User: How does a binder grip a surface where greasy side chains lie among charged ones, beside a strand with backbone groups to hydrogen-bond? That is the problem posed by this bacterial RelE/ParE family toxin, from a type II toxin-antitoxin system.

The target: MVQVHISRPAEADLEHIFAVSLERWGEDGRARYLALVKAAFHAIASDPKGPTTRDRSALLAGTRSLHLRHVPGDHRVRDPVHVIFYRAGRASVEIVRVLHERMDPGDHLPRPSSRRRARRR

The starting nanobody: QLQLVESGGGLVQAGGSLRLSCTASGSTTRMGWFRQGPGKEREFVASIFIQMGLDWYADSVKGRFTISRDNAKNTLYLQMNSLKSEDTAVYYCAAQAWSTPTVRLSHWGKGTRVTVSS

Modelled complex:
């Protein structure tokens, strides 16, 4: 199993998700959603290119995604709506973002070579 | 500058328990434990994200080790149970400073030695 790193933007995504889960469904709901996210990280670490993952290289080279609805097991979360975006290396996986399924991932993924193109420099 | 001071290492018999501590001098967002055994590369042991409480373990220690934090004391713990000779290593505390934009733990303690005898 490879090591999992969580990027700072992904950490902020998760903090927001769990704050909303706590507000809407209480601590029990937050705990179930946290457990689902951990199960997703285990699935990614065990098989980064497994059949429930998607190649997202068209958005950002080397990027894949896993929708939480495809995480195996009885996690007792109805209709999870988040998608984990990650990059897989030889020894590690980096969690890049955790986005709501209705978000446009092209607007939220980091750019491959630099911060902004020359028009902003 | 963030300082990390480990303690709690020592000699323990196989099957025994030990608790490591790491006190941080400032605010952190993530903390974790790494170890380096004799003749081995440094390896990940466990980590925790302070605010959301997400903990993560290497497969080799899952079910035996527990990472936890006392926020009032700004102290990270590693409870090590059912110790094996393979757990013999120098254990390093590591942290990401809250102001650092990197995705990796960037600050390291000096380490505390754990020896598990058979």
């Amino acid at each position: 199993m490879v090591q999992v790193h969580i990027s700072r933007p992904a950490e902020a995504d998760l903090e927001h998700i769990f704050a909303v889960s706590l507000e809407r469904w209480g601590e029990d709901g937050r705990a179930r959603y946290l457990a689902l996210v951990k199960a997703a990280f285990h699935a990614i670490a065990s098989d980064p290119k497994g059949p429930t993952t998607r190649d997202r290289s068209a958005l950002l080279a080397g990027t894949r995604s896993l929708h939480l609805r495809h995480v195996p097991g009885d996690h007792r979360v109805r209709d999870p709506v988040h998608v984990i975006f990650y990059r897989a290396g030889r020894a590690s996986v980096e969690i890049v973002r955790v986005l709501h399924e209705r978000m446009d991932p092209g607007d939220h993924l980091p750019r491959p070579s630099s911060r902004r193109r020359a028009r902003r420099r | 500058q963030l300082q990390l001071v480990e303690s709690g290492g020592g000699l323990v018999q196989a099957g025994g328990s030990l608790r490591l501590s790491c006190t941080a001098s400032g605010s952190t967002t993530r903390m974790g434990w790494f170890r380096q055994g004799p003749g081995k590369e440094r390896e990940f042991v466990a980590s925790i994200f302070i605010q959301m409480g997400l903990d993560w373990y290497a497969d080799s220690v899952k079910g035996r080790f527990t990472i936890s934090r006392d926020n009032a004391k700004n102290t990270l713990y590693l409870q090590m149970n059912s110790l094996k000779s393979e757990d013999t290593a120098v254990y390093y505390c590591a942290a990401q400073a809250w102001s650092t934009p990197t995705v990796r733990l960037s600050h390291w303690g000096k380490g505390t030695r754990v020896t598990v005898s058979s």

Advisor: It has to cover the nonpolar parts without stranding the polar ones. The site spans helical target residues, including Glu11, Phe18, Lys38 and Phe41, and the strand from Gln3 to Ile6. All structures and outcomes here are computed, not measured. Numbering runs sequentially along each chain, with no antibody scheme, and swaps are always in the binder.

User: Binder Gln51 grazes target Glu15. Is glutamine 51 to lysine expected to enhance or reduce affinity?

Advisor: It is expected to enhance it, and this design becomes the baseline, the best so far against which the next is judged. Lys51 forms a salt bridge with Glu15, so the gain probably comes from pairing opposite charges.

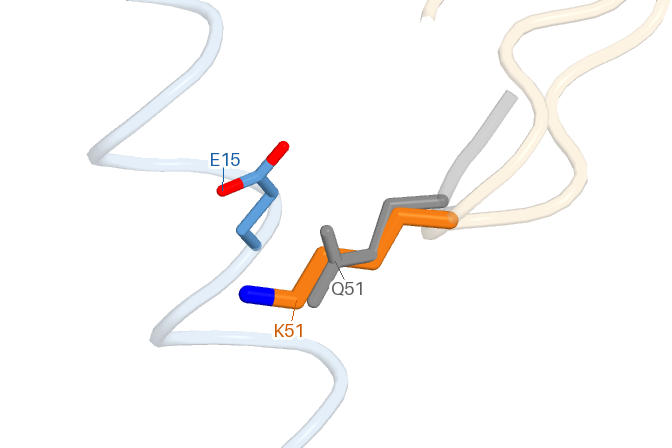
Glutamine 51 to lysine beside target Glu15, with the old side chain gray, the new one orange and the target's residue blue. Here and below, any dashes link polar atoms that lie close in one sampled model; the text follows the consensus of the predictions, so the two can differ.

User: Binder Pro101 just brushes target Arg8. With proline 101 to glutamate, does the binder become less sticky?

Advisor: No, it is predicted to be about as sticky, and the baseline stands. Glu101 finds no lasting partner, so its charge seems to go unused.

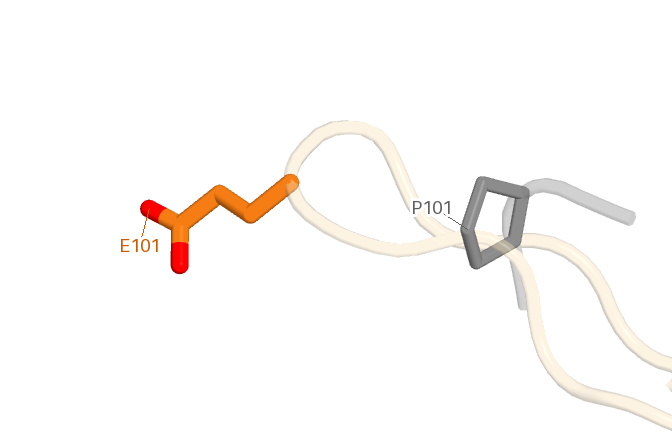
Proline 101 to glutamate, with the old binder laid onto the new pose and no target residue near enough to draw.

User: Binder Val103 also lies at the fringe of target Arg8. Does binding get worse or better with valine 103 to glutamate?

Advisor: Most likely neither, by the prediction, so valine stays. Glu103 rests against target Ser7 but sits near target Glu94, and repulsion may cancel the added contact.

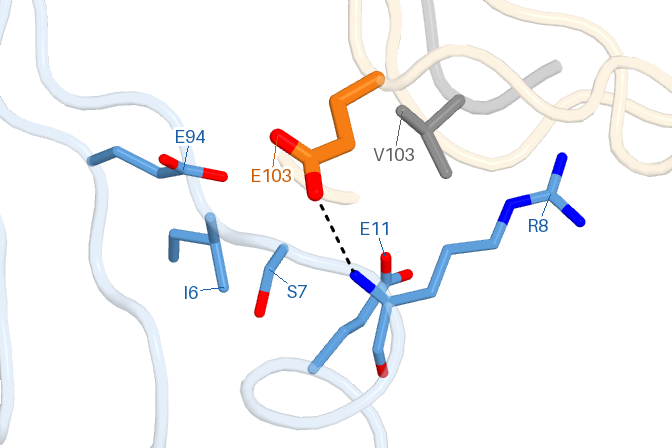
Valine 103 to glutamate, with target Ile6, Ser7, Arg8, Glu11 and Glu94.

User: Binder Met52 lies against target Leu14 and Phe18, with a backbone hydrogen bond to the target's Arg30. Does methionine 52 to isoleucine weaken or strengthen the association?

Advisor: It strengthens the modelled association and is carried forward. Ile52 covers target Leu14, Glu15 and Phe18, though that backbone bond goes. The binder's own Arg30 gains hydrogen bonds to target His5 and the Val4 backbone, binder Lys51 settles against Glu15, and binder Phe49 leaves target Glu11. A stiffer, branched side chain may seat better on this helix.

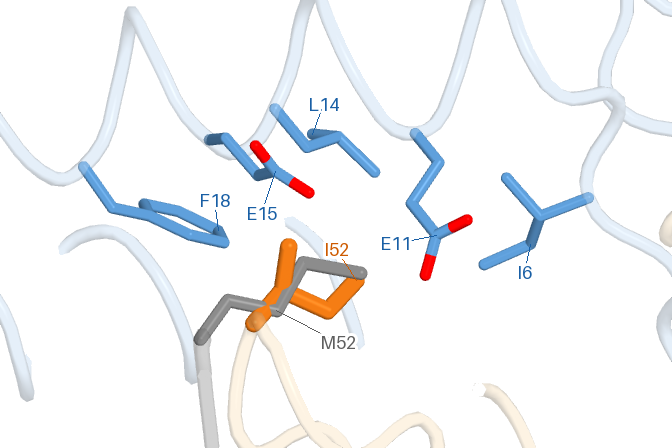
Methionine 52 to isoleucine, with target Leu14, Glu15 and Phe18.

User: Binder Trp56 nestles against target Val4, Phe41 and His42 and hydrogen-bonds to the Val2 backbone. Is binding lower or higher after tryptophan 56 to tyrosine?

Advisor: Predicted binding is far lower, so tryptophan stays. No reliable pose emerges, leaving the new contacts unknown. Tyrosine presumably cannot reproduce the indole's combination of a broad face and a well-placed hydrogen bond donor.

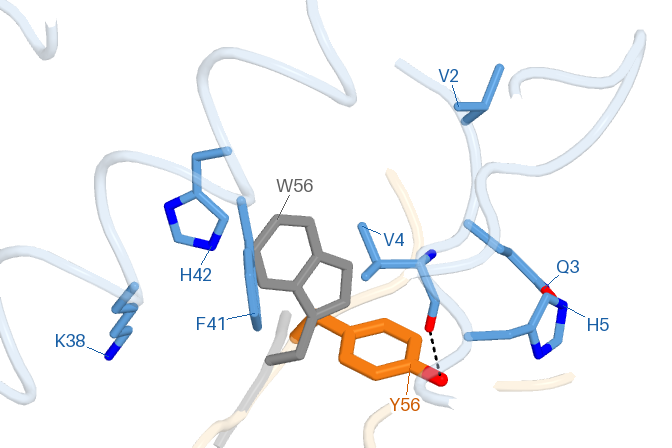
Tryptophan 56 to tyrosine, with target Val2, Val4, Phe41 and His42.

User: Binder Pro101 and Arg104 skim target Arg8 and His5, respectively. Would a design with proline 101 to glycine and arginine 104 to threonine lose grip?

Advisor: Yes, its computed grip loosens, and neither swap is kept. Both new residues make the same glancing contacts, which leaves the drop unexplained. Glycine may make the loop floppier, but neither swap can be singled out.

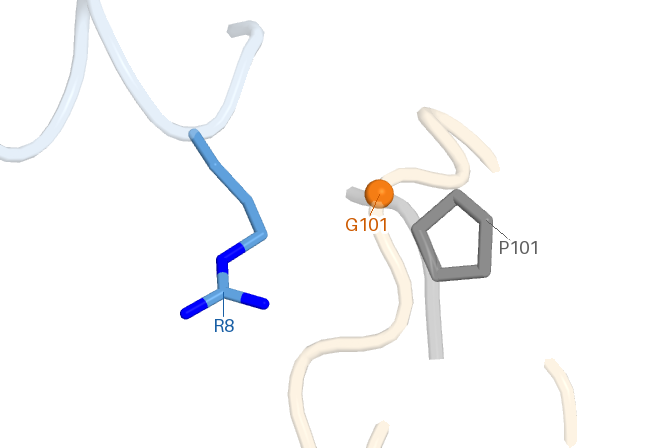
Proline 101 to glycine, with target Arg8.

User: Back to binder Trp56, lying on target Val4, Phe41 and His42. Is tryptophan 56 to lysine expected to enhance or reduce affinity?

Advisor: It is expected to reduce it greatly, and the baseline holds. The binder cannot be placed with confidence. A flexible, charged chain is probably a poor substitute for a flat ring on this largely nonpolar patch.

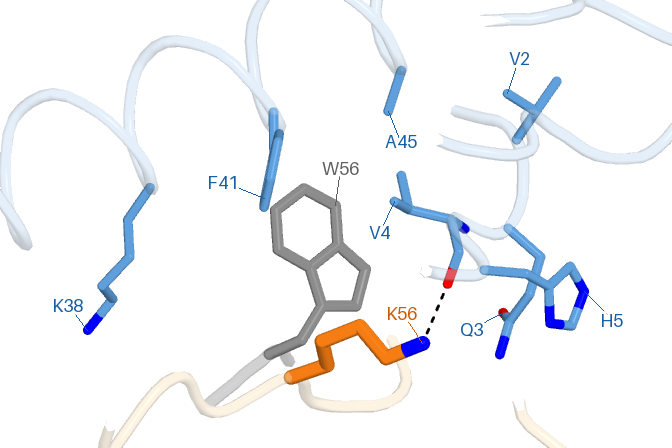
Tryptophan 56 to lysine, with target Val2, Val4, Lys38 and Phe41.

User: Binder Asp55 has a salt bridge with target Lys38. Does aspartate 55 to arginine make the binder less sticky?

Advisor: Yes, less sticky in the prediction, so aspartate remains. Arg55 hardly reaches Lys38, although binder Val103 gains contact with target His5. The likely cost is replacing an attractive pair with two positive charges.

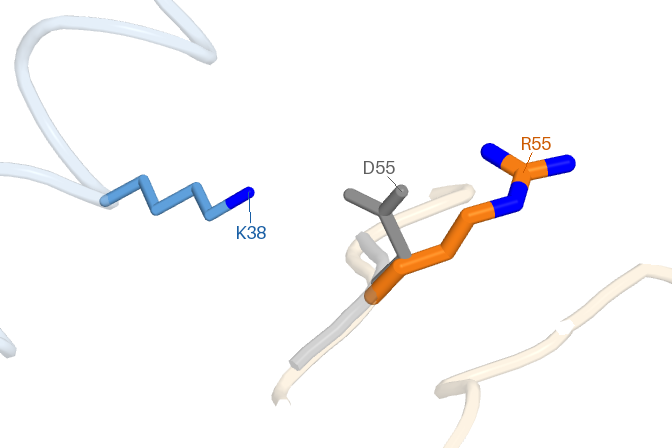
Aspartate 55 to arginine, with target Lys38.

User: In the baseline, binder Val103 only grazes target His5. Does binding get worse or better with valine 103 to threonine?

Advisor: Better, the prediction says, and this is the new baseline. Thr103 hydrogen-bonds to the backbone of target Ile6. Target Glu11 gains a hydrogen bond from binder Thr29 and a salt bridge from binder Lys51, which also comes near the like charge of target Arg8. Threonine is close to valine in shape, so its hydroxyl probably makes the difference.

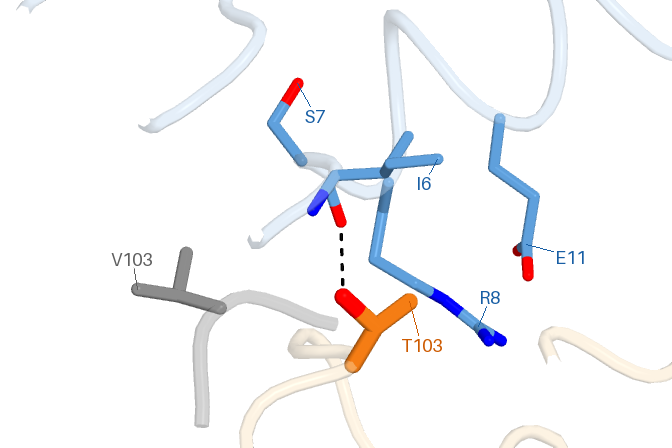
Valine 103 to threonine, with the old binder laid onto the new pose beside target Ile6, Ser7, Arg8 and Glu11.

User: Binder Arg30 hydrogen-bonds to target Gln3, His5 and the Val4 backbone. Does arginine 30 to leucine weaken or strengthen the association?

Advisor: It weakens the computed association and is dropped. Leu30 has no stable contact, and target Glu11 loses its bond to binder Thr29 and its packing with binder Lys51. Leucine cannot hydrogen-bond through its side chain, and the disturbance to other contacts may also matter.

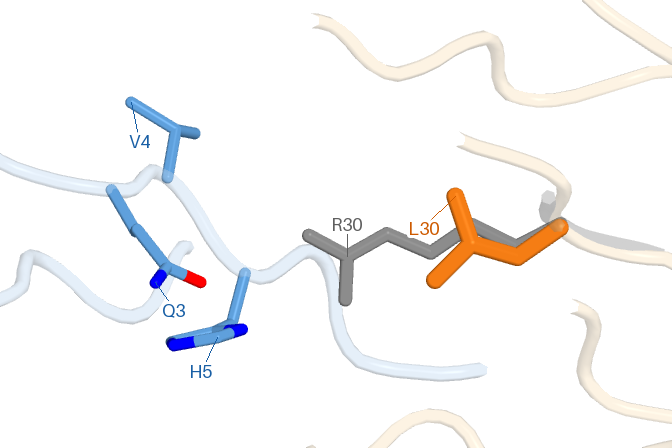
Arginine 30 to leucine, with target Gln3, Val4 and His5.

User: Binder Thr29 hydrogen-bonds to target Arg8 and Glu11, and binder Thr100 holds Arg8 through its backbone. Is binding lower or higher after threonine 29 to serine together with threonine 100 to serine?

Advisor: Higher, as modelled, and both swaps join the baseline. The serines keep the bonds to Arg8, and the backbone of binder Ala97 adds another. Position 29 lets go of Glu11, and binder Arg104 loses a hydrogen bond to target His5. Smaller side chains may let the loops close around Arg8, though the credit belongs only to the pair.

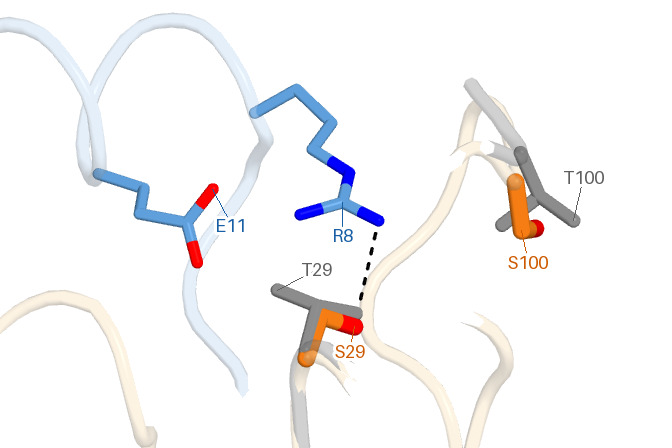
Threonine 29 to serine and threonine 100 to serine, with target Arg8 and Glu11.

User: Binder Arg30 still bonds to target Gln3, Val4 and His5. Would a design with arginine 30 to asparagine lose grip?

Advisor: No, its predicted grip stays about the same, and the baseline keeps arginine. Asn30 has no persistent partner, while binder Thr103 gains packing with target Ile6 and binder Phe49 loses it with His5. The contacts do not explain why giving up arginine's bonds costs so little.

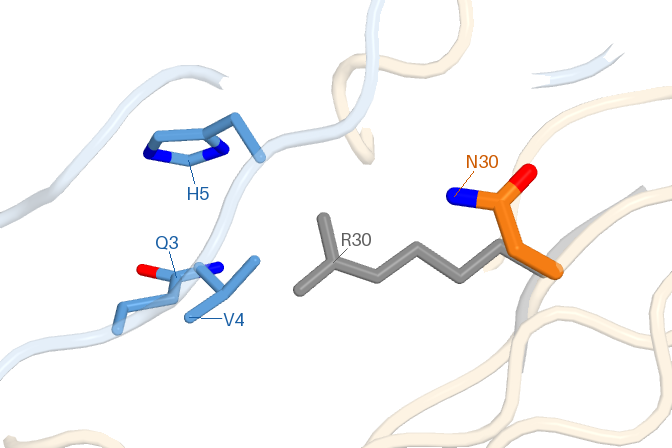
Arginine 30 to asparagine, with target Gln3, Val4 and His5.

User: Starting from those same bonds to the target strand, is arginine 30 to lysine expected to enhance or reduce affinity?

Advisor: It is expected to reduce it, so arginine stays. Lys30 retains only the bond to the target's Val4 backbone, and binder Arg104 gains one to target His5. Positive charge alone seems insufficient. Still, asparagine loses more bonds and fares better, so lost bonds cannot be the whole explanation.

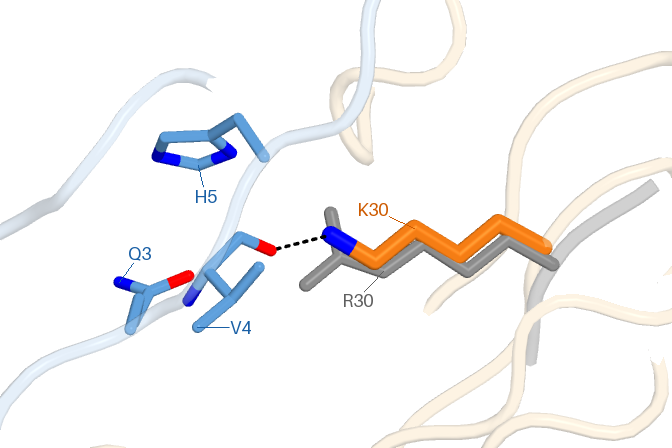
Arginine 30 to lysine, with target Gln3, Val4 and His5.

User: Binder Leu54 tucks against target Leu34, Lys38 and Phe41. With leucine 54 to tyrosine, does the binder become less sticky?

Advisor: Yes, it is predicted to be far less sticky, and leucine is retained. Tyr54 still meets Lys38 and Phe41 but trades Leu34 for target Ile6. Binder Trp56 and Arg30 lose their bonds to target Val2 and Gln3, respectively, and binder Lys51 shifts its salt bridge from target Glu11 to Glu15. The ring is probably too bulky, nudging other contacts out of place.

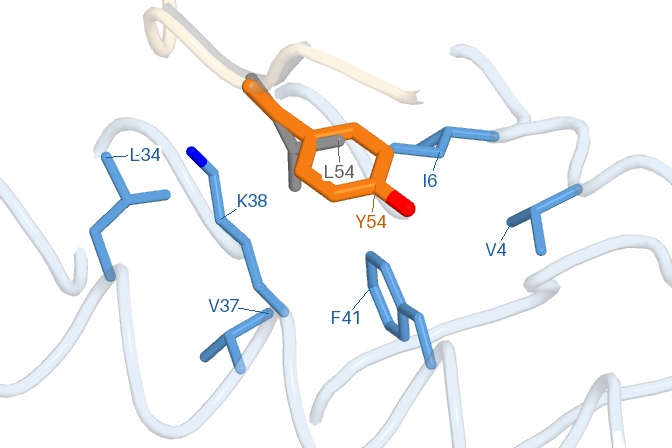
Leucine 54 to tyrosine, with target Ile6, Leu34, Lys38 and Phe41.

User: Binder Thr103 bonds to the target's Ile6 backbone and leans on Arg8. Does binding get worse or better with threonine 103 to arginine?

Advisor: Much worse, by the prediction, and the baseline is unchanged. Arg103 lies against target Ser7 and forms a salt bridge with target Glu94, but the backbone bond disappears, as does the bond from binder Ser29 to Arg8. The new charge pair apparently cannot replace a small, well-placed hydroxyl.

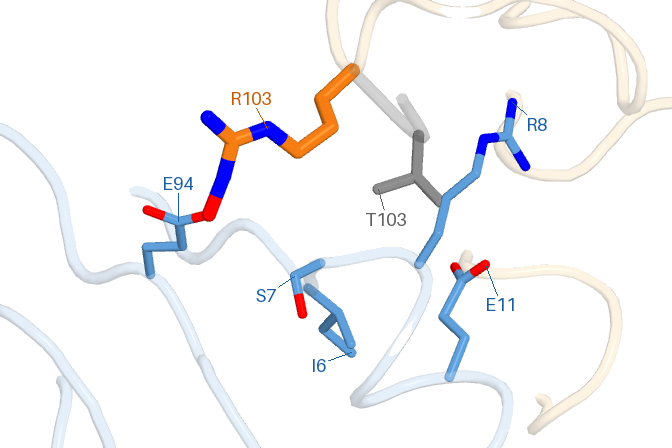
Threonine 103 to arginine, with target Ile6, Ser7, Arg8 and Glu94.

User: Given the same contacts with target Ile6 and Arg8, does threonine 103 to isoleucine weaken or strengthen the association?

Advisor: It sharply weakens the modelled association and is set aside. Ile103 touches target His5, Ser7 and Glu94, and binder Lys51 loses its salt bridge to target Glu11. Isoleucine keeps threonine's branching, but nonpolar contact seems a poor exchange for the hydrogen bond.

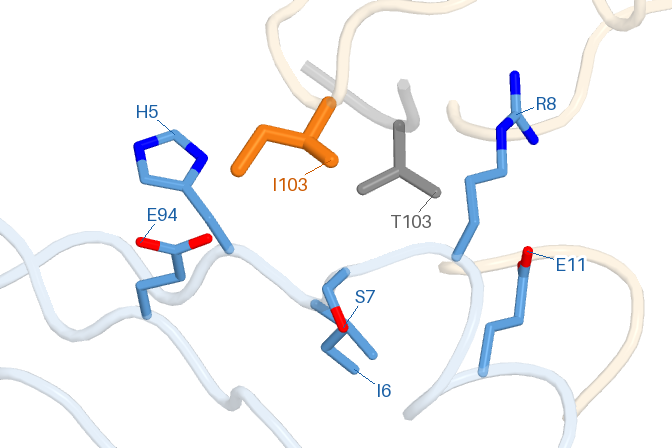
Threonine 103 to isoleucine, with target His5, Ile6, Ser7 and Glu94.

User: And is binding lower or higher after threonine 103 to valine, which puts the starting residue back where threonine meets target Ile6 and Arg8?

Advisor: Computed binding is far lower, so threonine stays. Val103 rests on target Ser7 without the Ile6 bond, and binder Lys51 again parts from target Glu11. With a methyl replacing the hydroxyl at nearly the same size, this points most directly to the hydrogen bond.

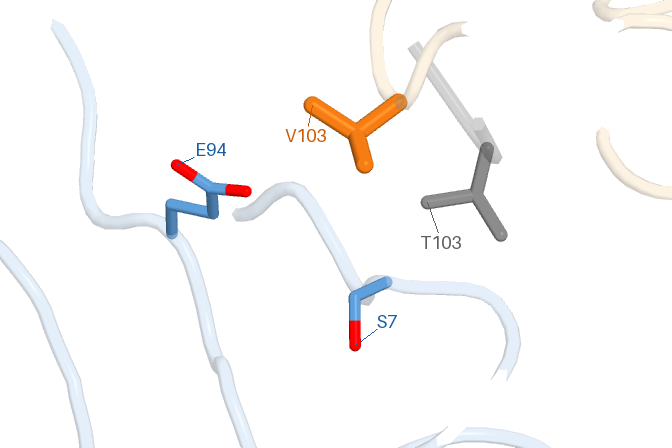
Threonine 103 to valine, with the old binder laid onto the new pose beside target Ser7 and Glu94.

User: Binder Trp56 still bonds to target Val2 and covers Val4, Phe41 and His42. On the present baseline, would tryptophan 56 to tyrosine lose grip?

Advisor: Yes, its grip is predicted to loosen, and tryptophan remains. This time there is a pose: Tyr56 contacts target Met1, Val4 and Phe41, and binder Arg104 gains a bond to target His5. The Val2 bond and His42 contact are missing, which supports the idea that the indole does both jobs.

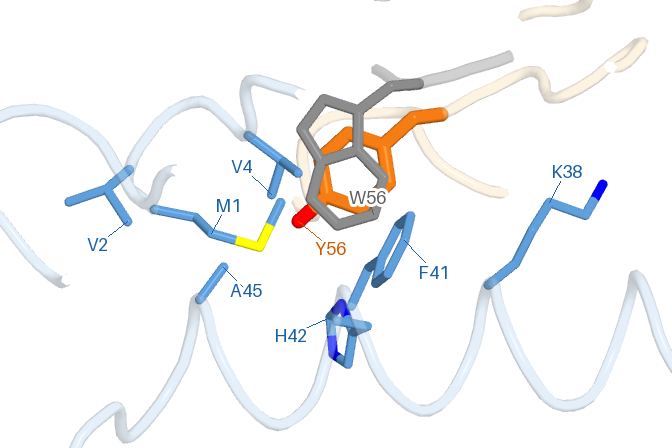
Tryptophan 56 to tyrosine, with target Met1, Val2, Val4, Phe41 and His42.

User: Binder Ala97 hydrogen-bonds to target Arg8 through its backbone. Is alanine 97 to serine expected to enhance or reduce affinity?

Advisor: It is expected to do neither, so alanine stays. Ser97 makes the same bond, and binder Arg104 gains one to target His5. A backbone contact probably cares little about so small a side-chain change.

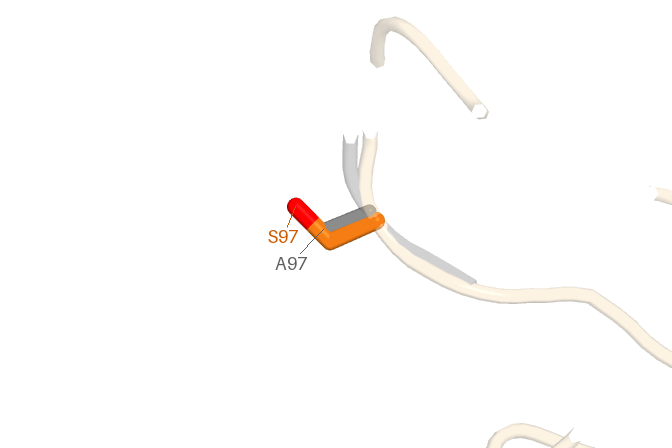
Alanine 97 to serine, with no target residue near enough to draw.

User: Which design ranks best overall?

Advisor: The one combining glutamine 51 to lysine, methionine 52 to isoleucine, valine 103 to threonine, threonine 29 to serine and threonine 100 to serine. Its predicted binding is far better than the start's, and its interface is modelled with confidence.

Its sequence: QLQLVESGGGLVQAGGSLRLSCTASGSTSRMGWFRQGPGKEREFVASIFIKIGLDWYADSVKGRFTISRDNAKNTLYLQMNSLKSEDTAVYYCAAQAWSSPTTRLSHWGKGTRVTVSS

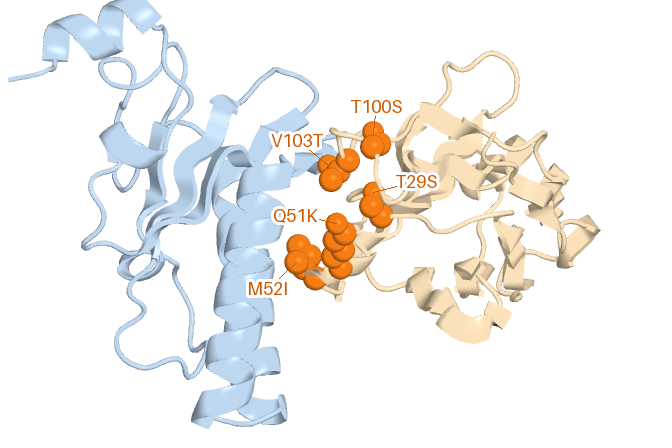
The whole final complex, with the target pale blue, the binder pale orange and the side chains that differ from the start as orange spheres.

User: So what does this target want from a binder?

Advisor: The predictions favor nonpolar side chains of fitting shape: binder Trp56 over target Val4, Phe41 and His42, binder Leu54 against target Leu34 and Phe41, and binder Ile52 on target Leu14 and Phe18. Around these, they favor opposite charges, with binder Asp55 facing target Lys38 and binder Lys51 near target Glu11 and Glu15.

They also favor small polar residues: threonine at binder position 103 to reach the target's Ile6 backbone, and serines at 29 and 100, as a pair, where the binder's loops gather around target Arg8. At binder position 30, arginine bonds to the target strand, though asparagine does about as well.

They argue against tyrosine or lysine at 56, tyrosine at 54, a reversed charge at 55, leucine or lysine at 30, and glycine at 101 combined with threonine at 104. They also weigh heavily against giving up the hydroxyl at 103, even for extra packing or a new salt bridge.